# Tuning a minibinder against the antitoxin HigA

The target is a bacterial addiction module antidote protein of the HigA family. The site considered here is a mostly helical surface with both hydrophobic and charged side chains, bordered by loops.

Target sequence: MLPKRRTPTHPGTILREEFLTPLAISQVALAHHVGIPAQRLDEMVRGKRGVSPKTAWLFAAALGTSPEFWSNLQARYDLARSRPHRNIRSLRIRSVRSARWSC

Starting minibinder, 64 residues: MFENLNPREREILANLRKMLYLIRKYEPDLSEEELERAFVGSAHSMHGVPIEIAKEIFKELMAQ

Modelled complex:
């Protein structure tokens, strides 16, 4: 389901507030542990860089989450920011799969 | 269903409680069906929890 009202919280904000701060882990320590540049992690925490699938796996391993937790949050954030400026009408296309596979 | 858990199962359950809390906090627009799907997928991918067991855990956590 696409978000309807508000820009979701950036995954980097969630990383800081729900993991780094409560666990008393610095950004530098996490970056070193998972093998990414500290500047890249800082950009994520500041909302300037998204969490890629590769990084989602790293955070999952380090923080005890699933990789999907991070990827879904990122996708929700990206979709909310990419809403069309105008309404796009649905195409009237009969699904070939629905018609043929149902037979 | 949360009775007599061994230490590994207790750790898994604690992680799943946190996961459900965070998904609900940061994706509040999900329907219950969408929330269950996200939770079950995470439980399976993260800890290898069988799908049907993850659904039972979801029901129990939502009842709290």
């Amino acid at each position: 389901m696409l978000p309807k009202r508000r820009t979701p919280t950036h995954p980097g904000t969630i990383l800081r507030e729900e993991f780094l701060t409560p666990l008393a882990i610095s950004q530098v320590a996490l970056a070193h542990h998972v093998g990414i540049p500290a500047q890249r992690l800082d950009e994520m925490v500041r909302g300037k860089r998204g969490v890629s699938p590769k990084t989602a796996w790293l955070f999952a391993a380090a923080l005890g989450t699933s990789p999907e937790f991070w990827s879904n949050l990122q996708a929700r954030y990206d979709l909310a920011r990419s809403r069309p400026h105008r309404n796009i009408r649905s195409l009237r296309i009969r699904s070939v799969r629905s018609a043929r596979w149902s037979c | 269903m949360f009775e007599n858990l061994n230490p590994r199962e207790r750790e898994i359950l604690a992680n799943l409680r946190k996961m459900l809390y965070l998904i609900r906090k940061y994706e509040p627009d999900l329907s219950e069906e969408e929330l269950e799907r996200a939770f079950v997928g995470s439980a399976h991918s993260m800890h290898g929890v069988p799908i049907e067991i993850a659904k039972e855990i979801f029901k129990e956590l939502m009842a709290q």

All structures and binding effects here are model predictions, so experiments could tell a different story. Each design is built from and compared with the working design, meaning the best one so far.

## Helix 1 and the loop after it

With K25R/E27I/D29I, the binder's predicted association with the target seems to deteriorate. Two acidic loop residues become hydrophobic, while position 25 on helix 1 stays positive. Neither this design nor the start docks reliably, so contacts can't explain the drop.

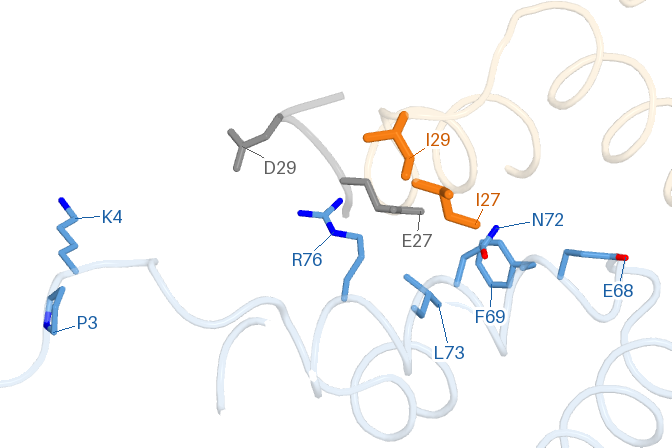
E27I and D29I, with old side chains in gray, new ones in orange, and target residues including F69, N72, L73 and R76 in blue. Here and below, any dashes link polar atoms that lie close in one sampled model; the text follows the consensus of the predictions, so the two can differ.

In this model, D29P appears to leave the binder worse at binding the target. Proline restricts the loop's backbone, but without a trustworthy complex the cause stays open.

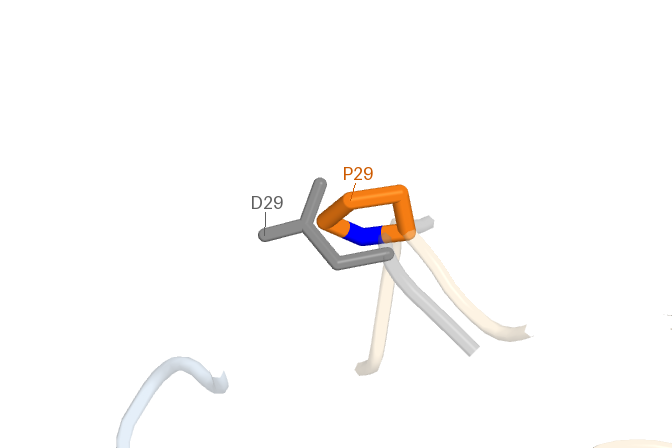
D29P, with the old binder laid onto the new pose and no target residue near enough to draw.

My guess from the prediction is that N15Y/Y21W/Y26H weakens binding. Adding and swapping aromatic rings along helix 1 still yields no settled binding mode.

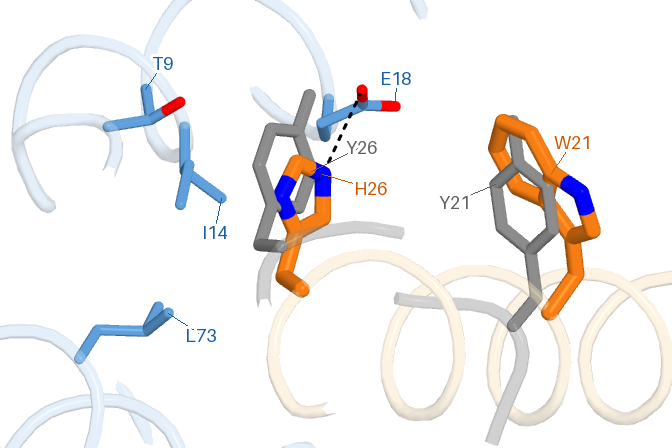
Y26H and Y21W beside target T9, I14, E18 and L73.

If you make L22A in this binder, predicted binding goes down. Helix 1 loses most of a hydrophobic side chain, and the docking remains uncertain. The start is still the working design.

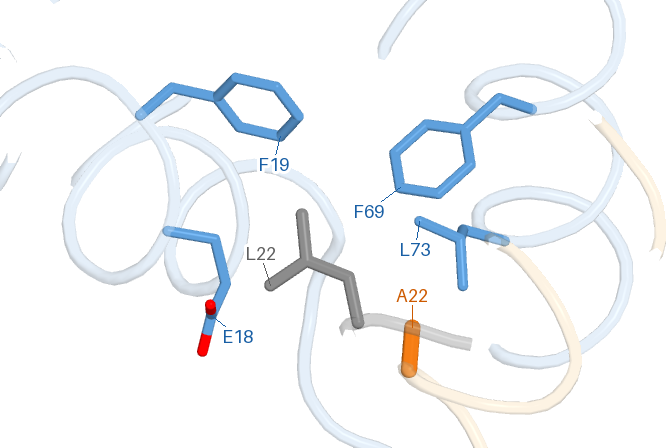
L22A with target E18, F19, F69 and L73.

With E27F, the modelled association seems to improve greatly. The binder now takes a defined position, with the new loop phenylalanine resting against target F69, N72, L73 and R76. A large nonpolar ring probably suits the target's F69, L73 and the aliphatic stem of R76 much better than a carboxylate, which is costly to bury. This becomes the working design.

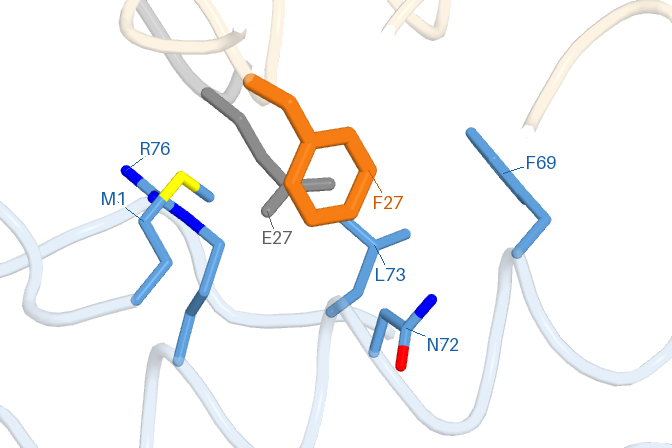
E27F with target F69, N72, L73 and R76.

## Around target E18, F69 and L73

In this model, Y26V/L30W/R37S appears to leave the binder far worse at binding, and the defined docking disappears. Binder Y26 had been lying against target I14, E18 and L73 and hydrogen bonding to E18, whereas L30 and R37 had no consistent partners. Valine lacks tyrosine's reach and hydroxyl, which makes Y26V my main suspect, though it isn't tested alone.

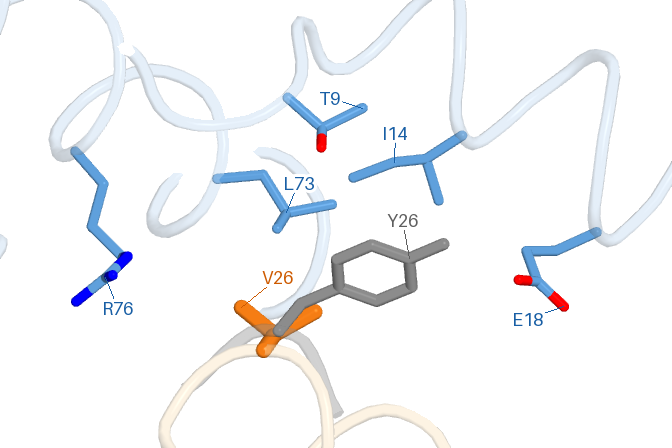
Y26V laid onto the earlier pose, with target I14, E18 and L73.

Going by the model, my guess is that L22K/I23Q/K25N weakens binding severely. In the working design, binder L22 sits against target E18, F19 and F69, I23 grazes F69, and K25 forms a salt bridge with E18. The mutant has no reliable placement, plausibly because it brings a charge to the aromatic rings while giving up that salt bridge.

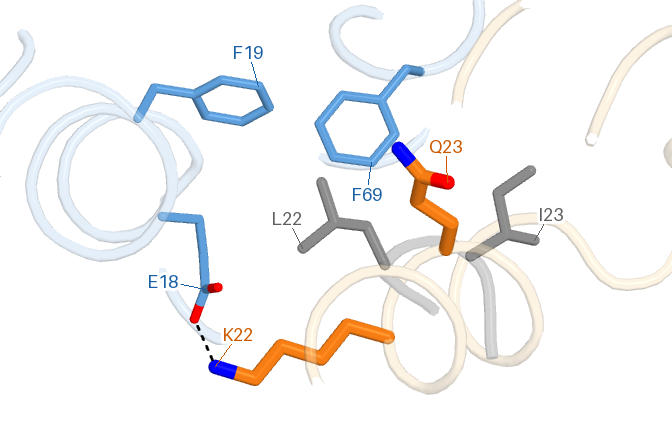
L22K and I23Q with target E18, F19 and F69.

If you make F27Q, computed binding goes down. Glutamine keeps target L73 but loses F69, N72 and R76. Elsewhere, binder I23 settles onto target F69, but binder Y26 leaves L73 and N15 loses its hydrogen bond to the target's G64 backbone. The ring apparently helps seat the rest of the binder.

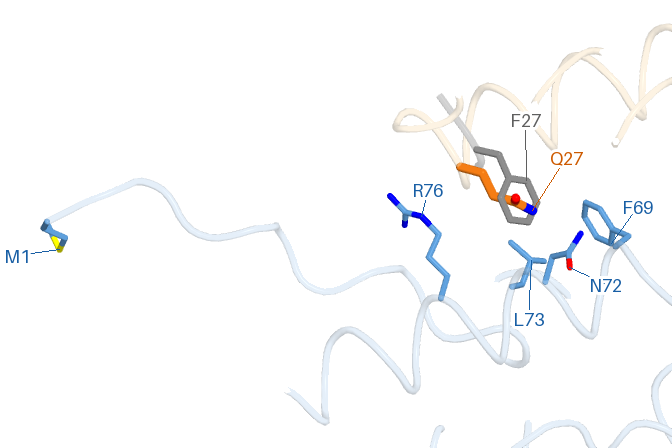
F27Q with target F69, N72, L73 and R76.

With L22R/D29E/E34I, the predicted association seems to deteriorate sharply, leaving no dependable complex. Of the replaced residues, only L22 had been in steady contact, so a charged arginine against target F19 and F69 is the likeliest problem.

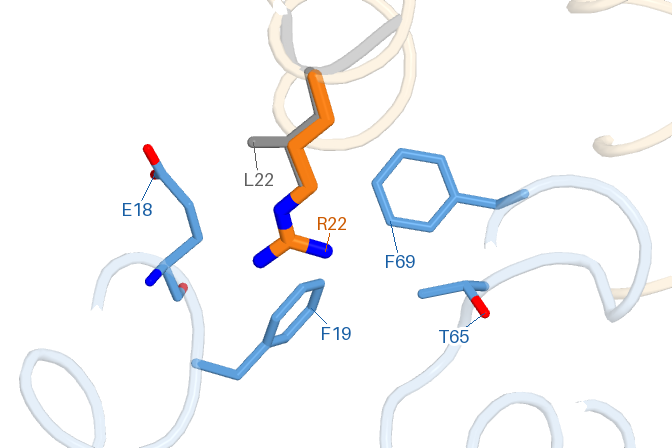
L22R laid onto the earlier pose, with target E18, F19 and F69.

In this model, Y26F/L30I/M46L appears to leave the binder much worse at binding. The swaps look conservative, yet the docking becomes uncertain. Phenylalanine lacks the hydroxyl that binder Y26 offered target E18, which may be the cause. However, binder M46 had been touching target G64, T65 and S66, so its replacement could matter too.

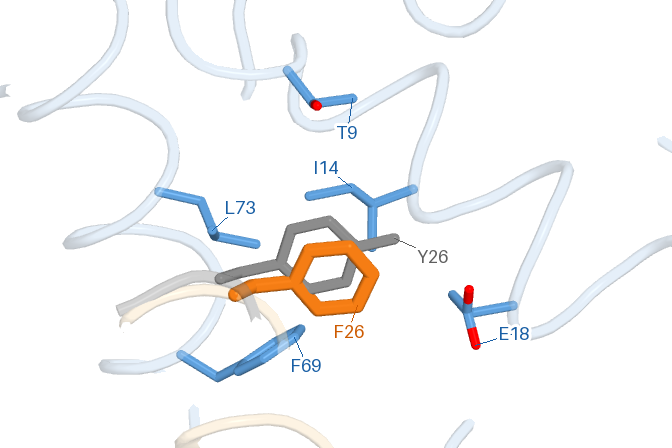
Y26F with target I14, E18 and L73.

My reading of the prediction is that F27H weakens binding greatly. No clear binding mode survives, so a ring alone is evidently insufficient against target F69 and L73; histidine may be too small and polar. The contacts don't explain why it fares worse than glutamine. The working design still carries only E27F.

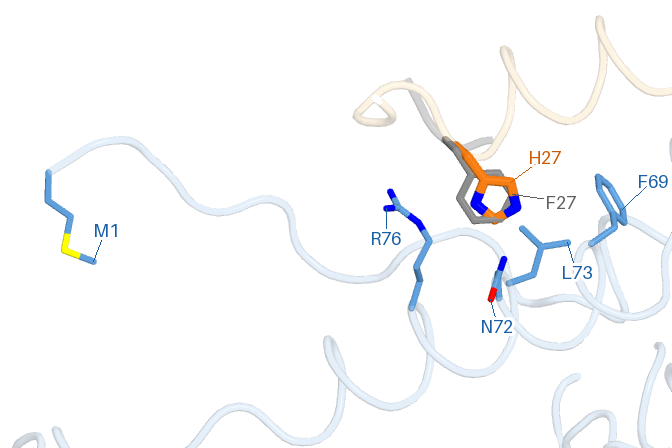
F27H with target F69, N72, L73 and R76.

## The target's G64 loop and its neighbors

If you make A38E/S42Y/M46V on helix 2, predicted binding goes up. Binder S42 had hydrogen bonded to target S66, while the longer tyrosine bonds to the G64 backbone and leans on T65. Binder V46 keeps only S66 from methionine's footprint, E38 has no steady partner, and N15 loses its bond to G64. Tyrosine may be filling room that valine frees, but their effects can't be separated. All three mutations carry forward.

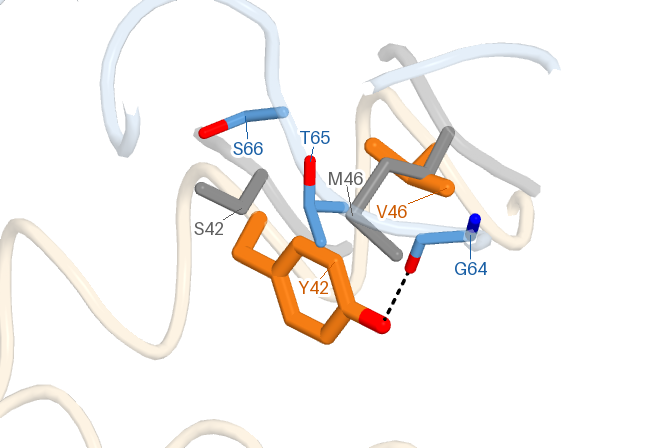
M46V and S42Y with target G64, T65 and S66.

With N15Q/K18F/G41H, the computed association seems to improve. Binder K18 had touched target F19 and hydrogen bonded to the backbone of target E18; phenylalanine trades that bond for packing against both. Binder H41 hydrogen bonds to target E68 where glycine made no lasting contact, and Q15 just brushes G64. The added nonpolar surface and the new bond could each help, and the whole set joins the working design.

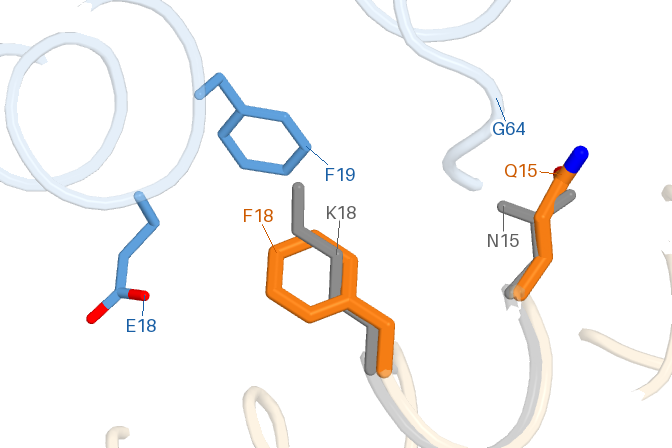
K18F and N15Q with target E18, F19 and G64.

## The surface around target F19 and F69

In this model, L22M/K25G/F27R appears to leave the binder far worse at binding, with no credible docking. It alters the leucine against target F19 and F69, removes the salt bridge to target E18, and puts a positive charge near target R76. Any of these could contribute.

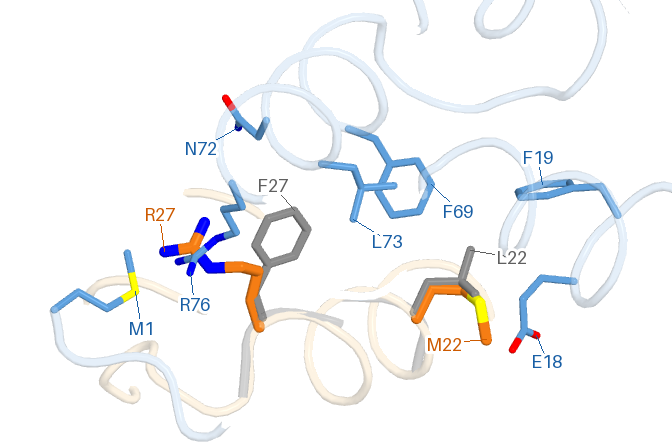
L22M and F27R laid onto the earlier pose, with target F19, F69, L73 and R76.

My guess, based on the model, is that Y21S/L22F/F27Q weakens binding drastically. The binder no longer finds a consistent position. F27Q was unfavorable alone, serine is probably too short to keep binder Y21's hydrogen bond and packing with target E18, and a ring at 22 may crowd the interface.

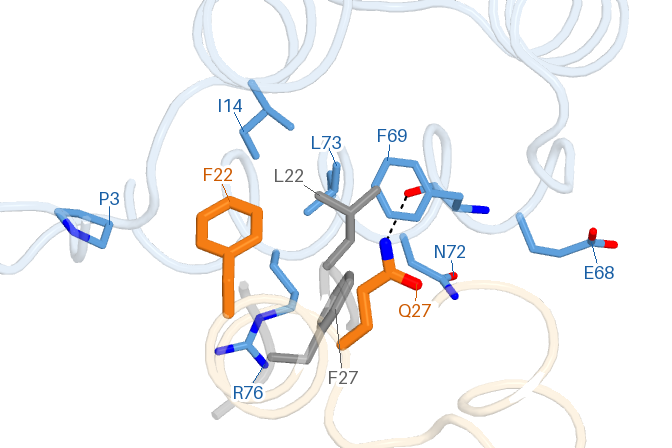
F27Q and L22F with target residues including I14, F69, L73 and R76.

If you make F27V/E38M/H41Q, expected binding goes down. Valine retains only target R76 from the ring's contacts. Binder Q41 merely skims target E68 where histidine had a hydrogen bond, and position 38 grazes target N72 both before and after. The losses at 27 and 41 look like the explanation.

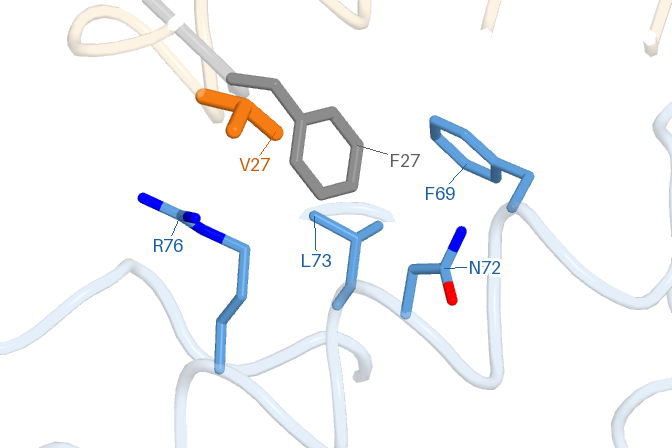
F27V with target F69, N72, L73 and R76.

With Y21A/L22Y/Y42F, the modelled association seems to deteriorate badly, and the complex is no longer well defined. The binder gives up the tyrosines that hydrogen bonded to target E18 and the G64 backbone, while the new tyrosine at 22 may be too bulky for leucine's spot.

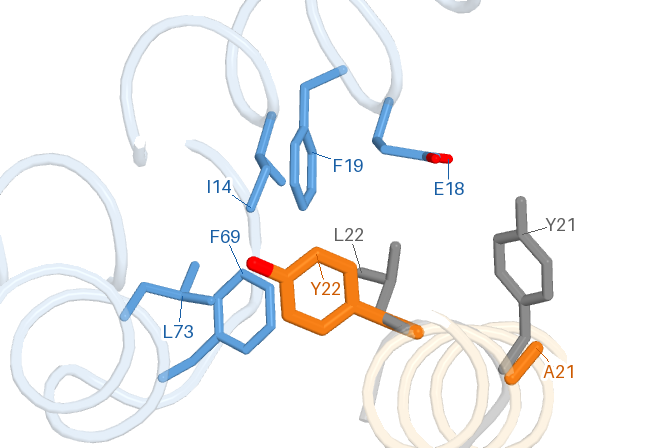
L22Y and Y21A laid onto the earlier pose, with target E18, F19 and F69.

In this model, F18Y/M19W/L22Y appears to leave the binder much worse at binding. Binder M19 had rested on target T65 and F69, with binder F18 and L22 covering target F19. All three side chains grow and no reliable placement remains, which suggests overcrowding.

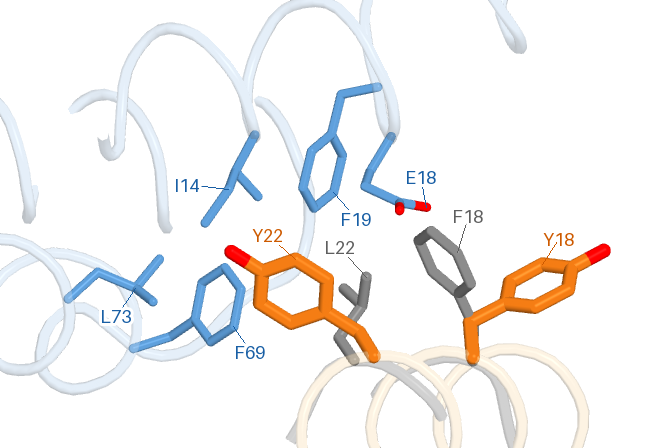
L22Y and F18Y laid onto the earlier pose, with target E18, F19 and F69.

## What this target wants from a binder

The best design overall combines E27F, A38E/S42Y/M46V and N15Q/K18F/G41H. It is predicted to bind far better than the start, through a confidently modelled interface.

Final sequence: MFENLNPREREILAQLRFMLYLIRKYFPDLSEEELEREFVHYAHSVHGVPIEIAKEIFKELMAQ

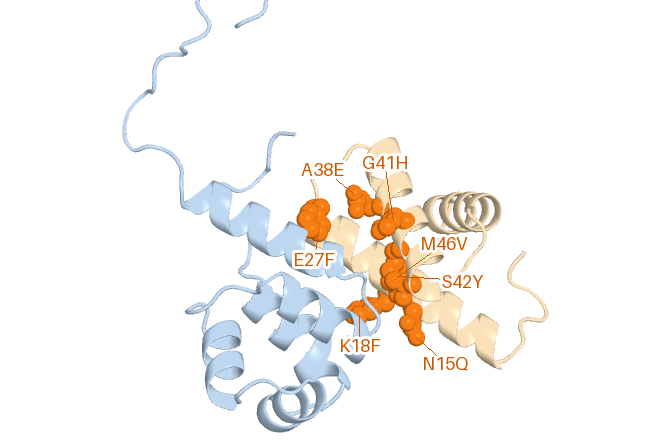
The whole final complex, with the target in pale blue, the binder in pale orange, and side chains that differ from the start as orange spheres.

The predictions most clearly favor phenylalanine at binder position 27, against target F69, N72, L73 and R76. Alongside it, they favor nonpolar coverage of target F19 and F69 by binder F18, M19 and L22. Target E18 is met by polar partners: hydrogen bonds from binder Y21 and Y26, and a salt bridge from K25.

On helix 2, the favored arrangement has hydrogen bonding side chains at 41 and 42, histidine for target E68 and tyrosine for the G64 backbone, plus a compact V46 against target S66. Binder D29 and L30 also touch target M1.

The predictions argue against smaller or polar residues at 27, against alanine, positive charges or aromatic bulk at 22, and against stripping target E18 of its partners. Apart from position 27 and L22A, that advice rests on grouped mutations, so treat it as less certain for any single residue.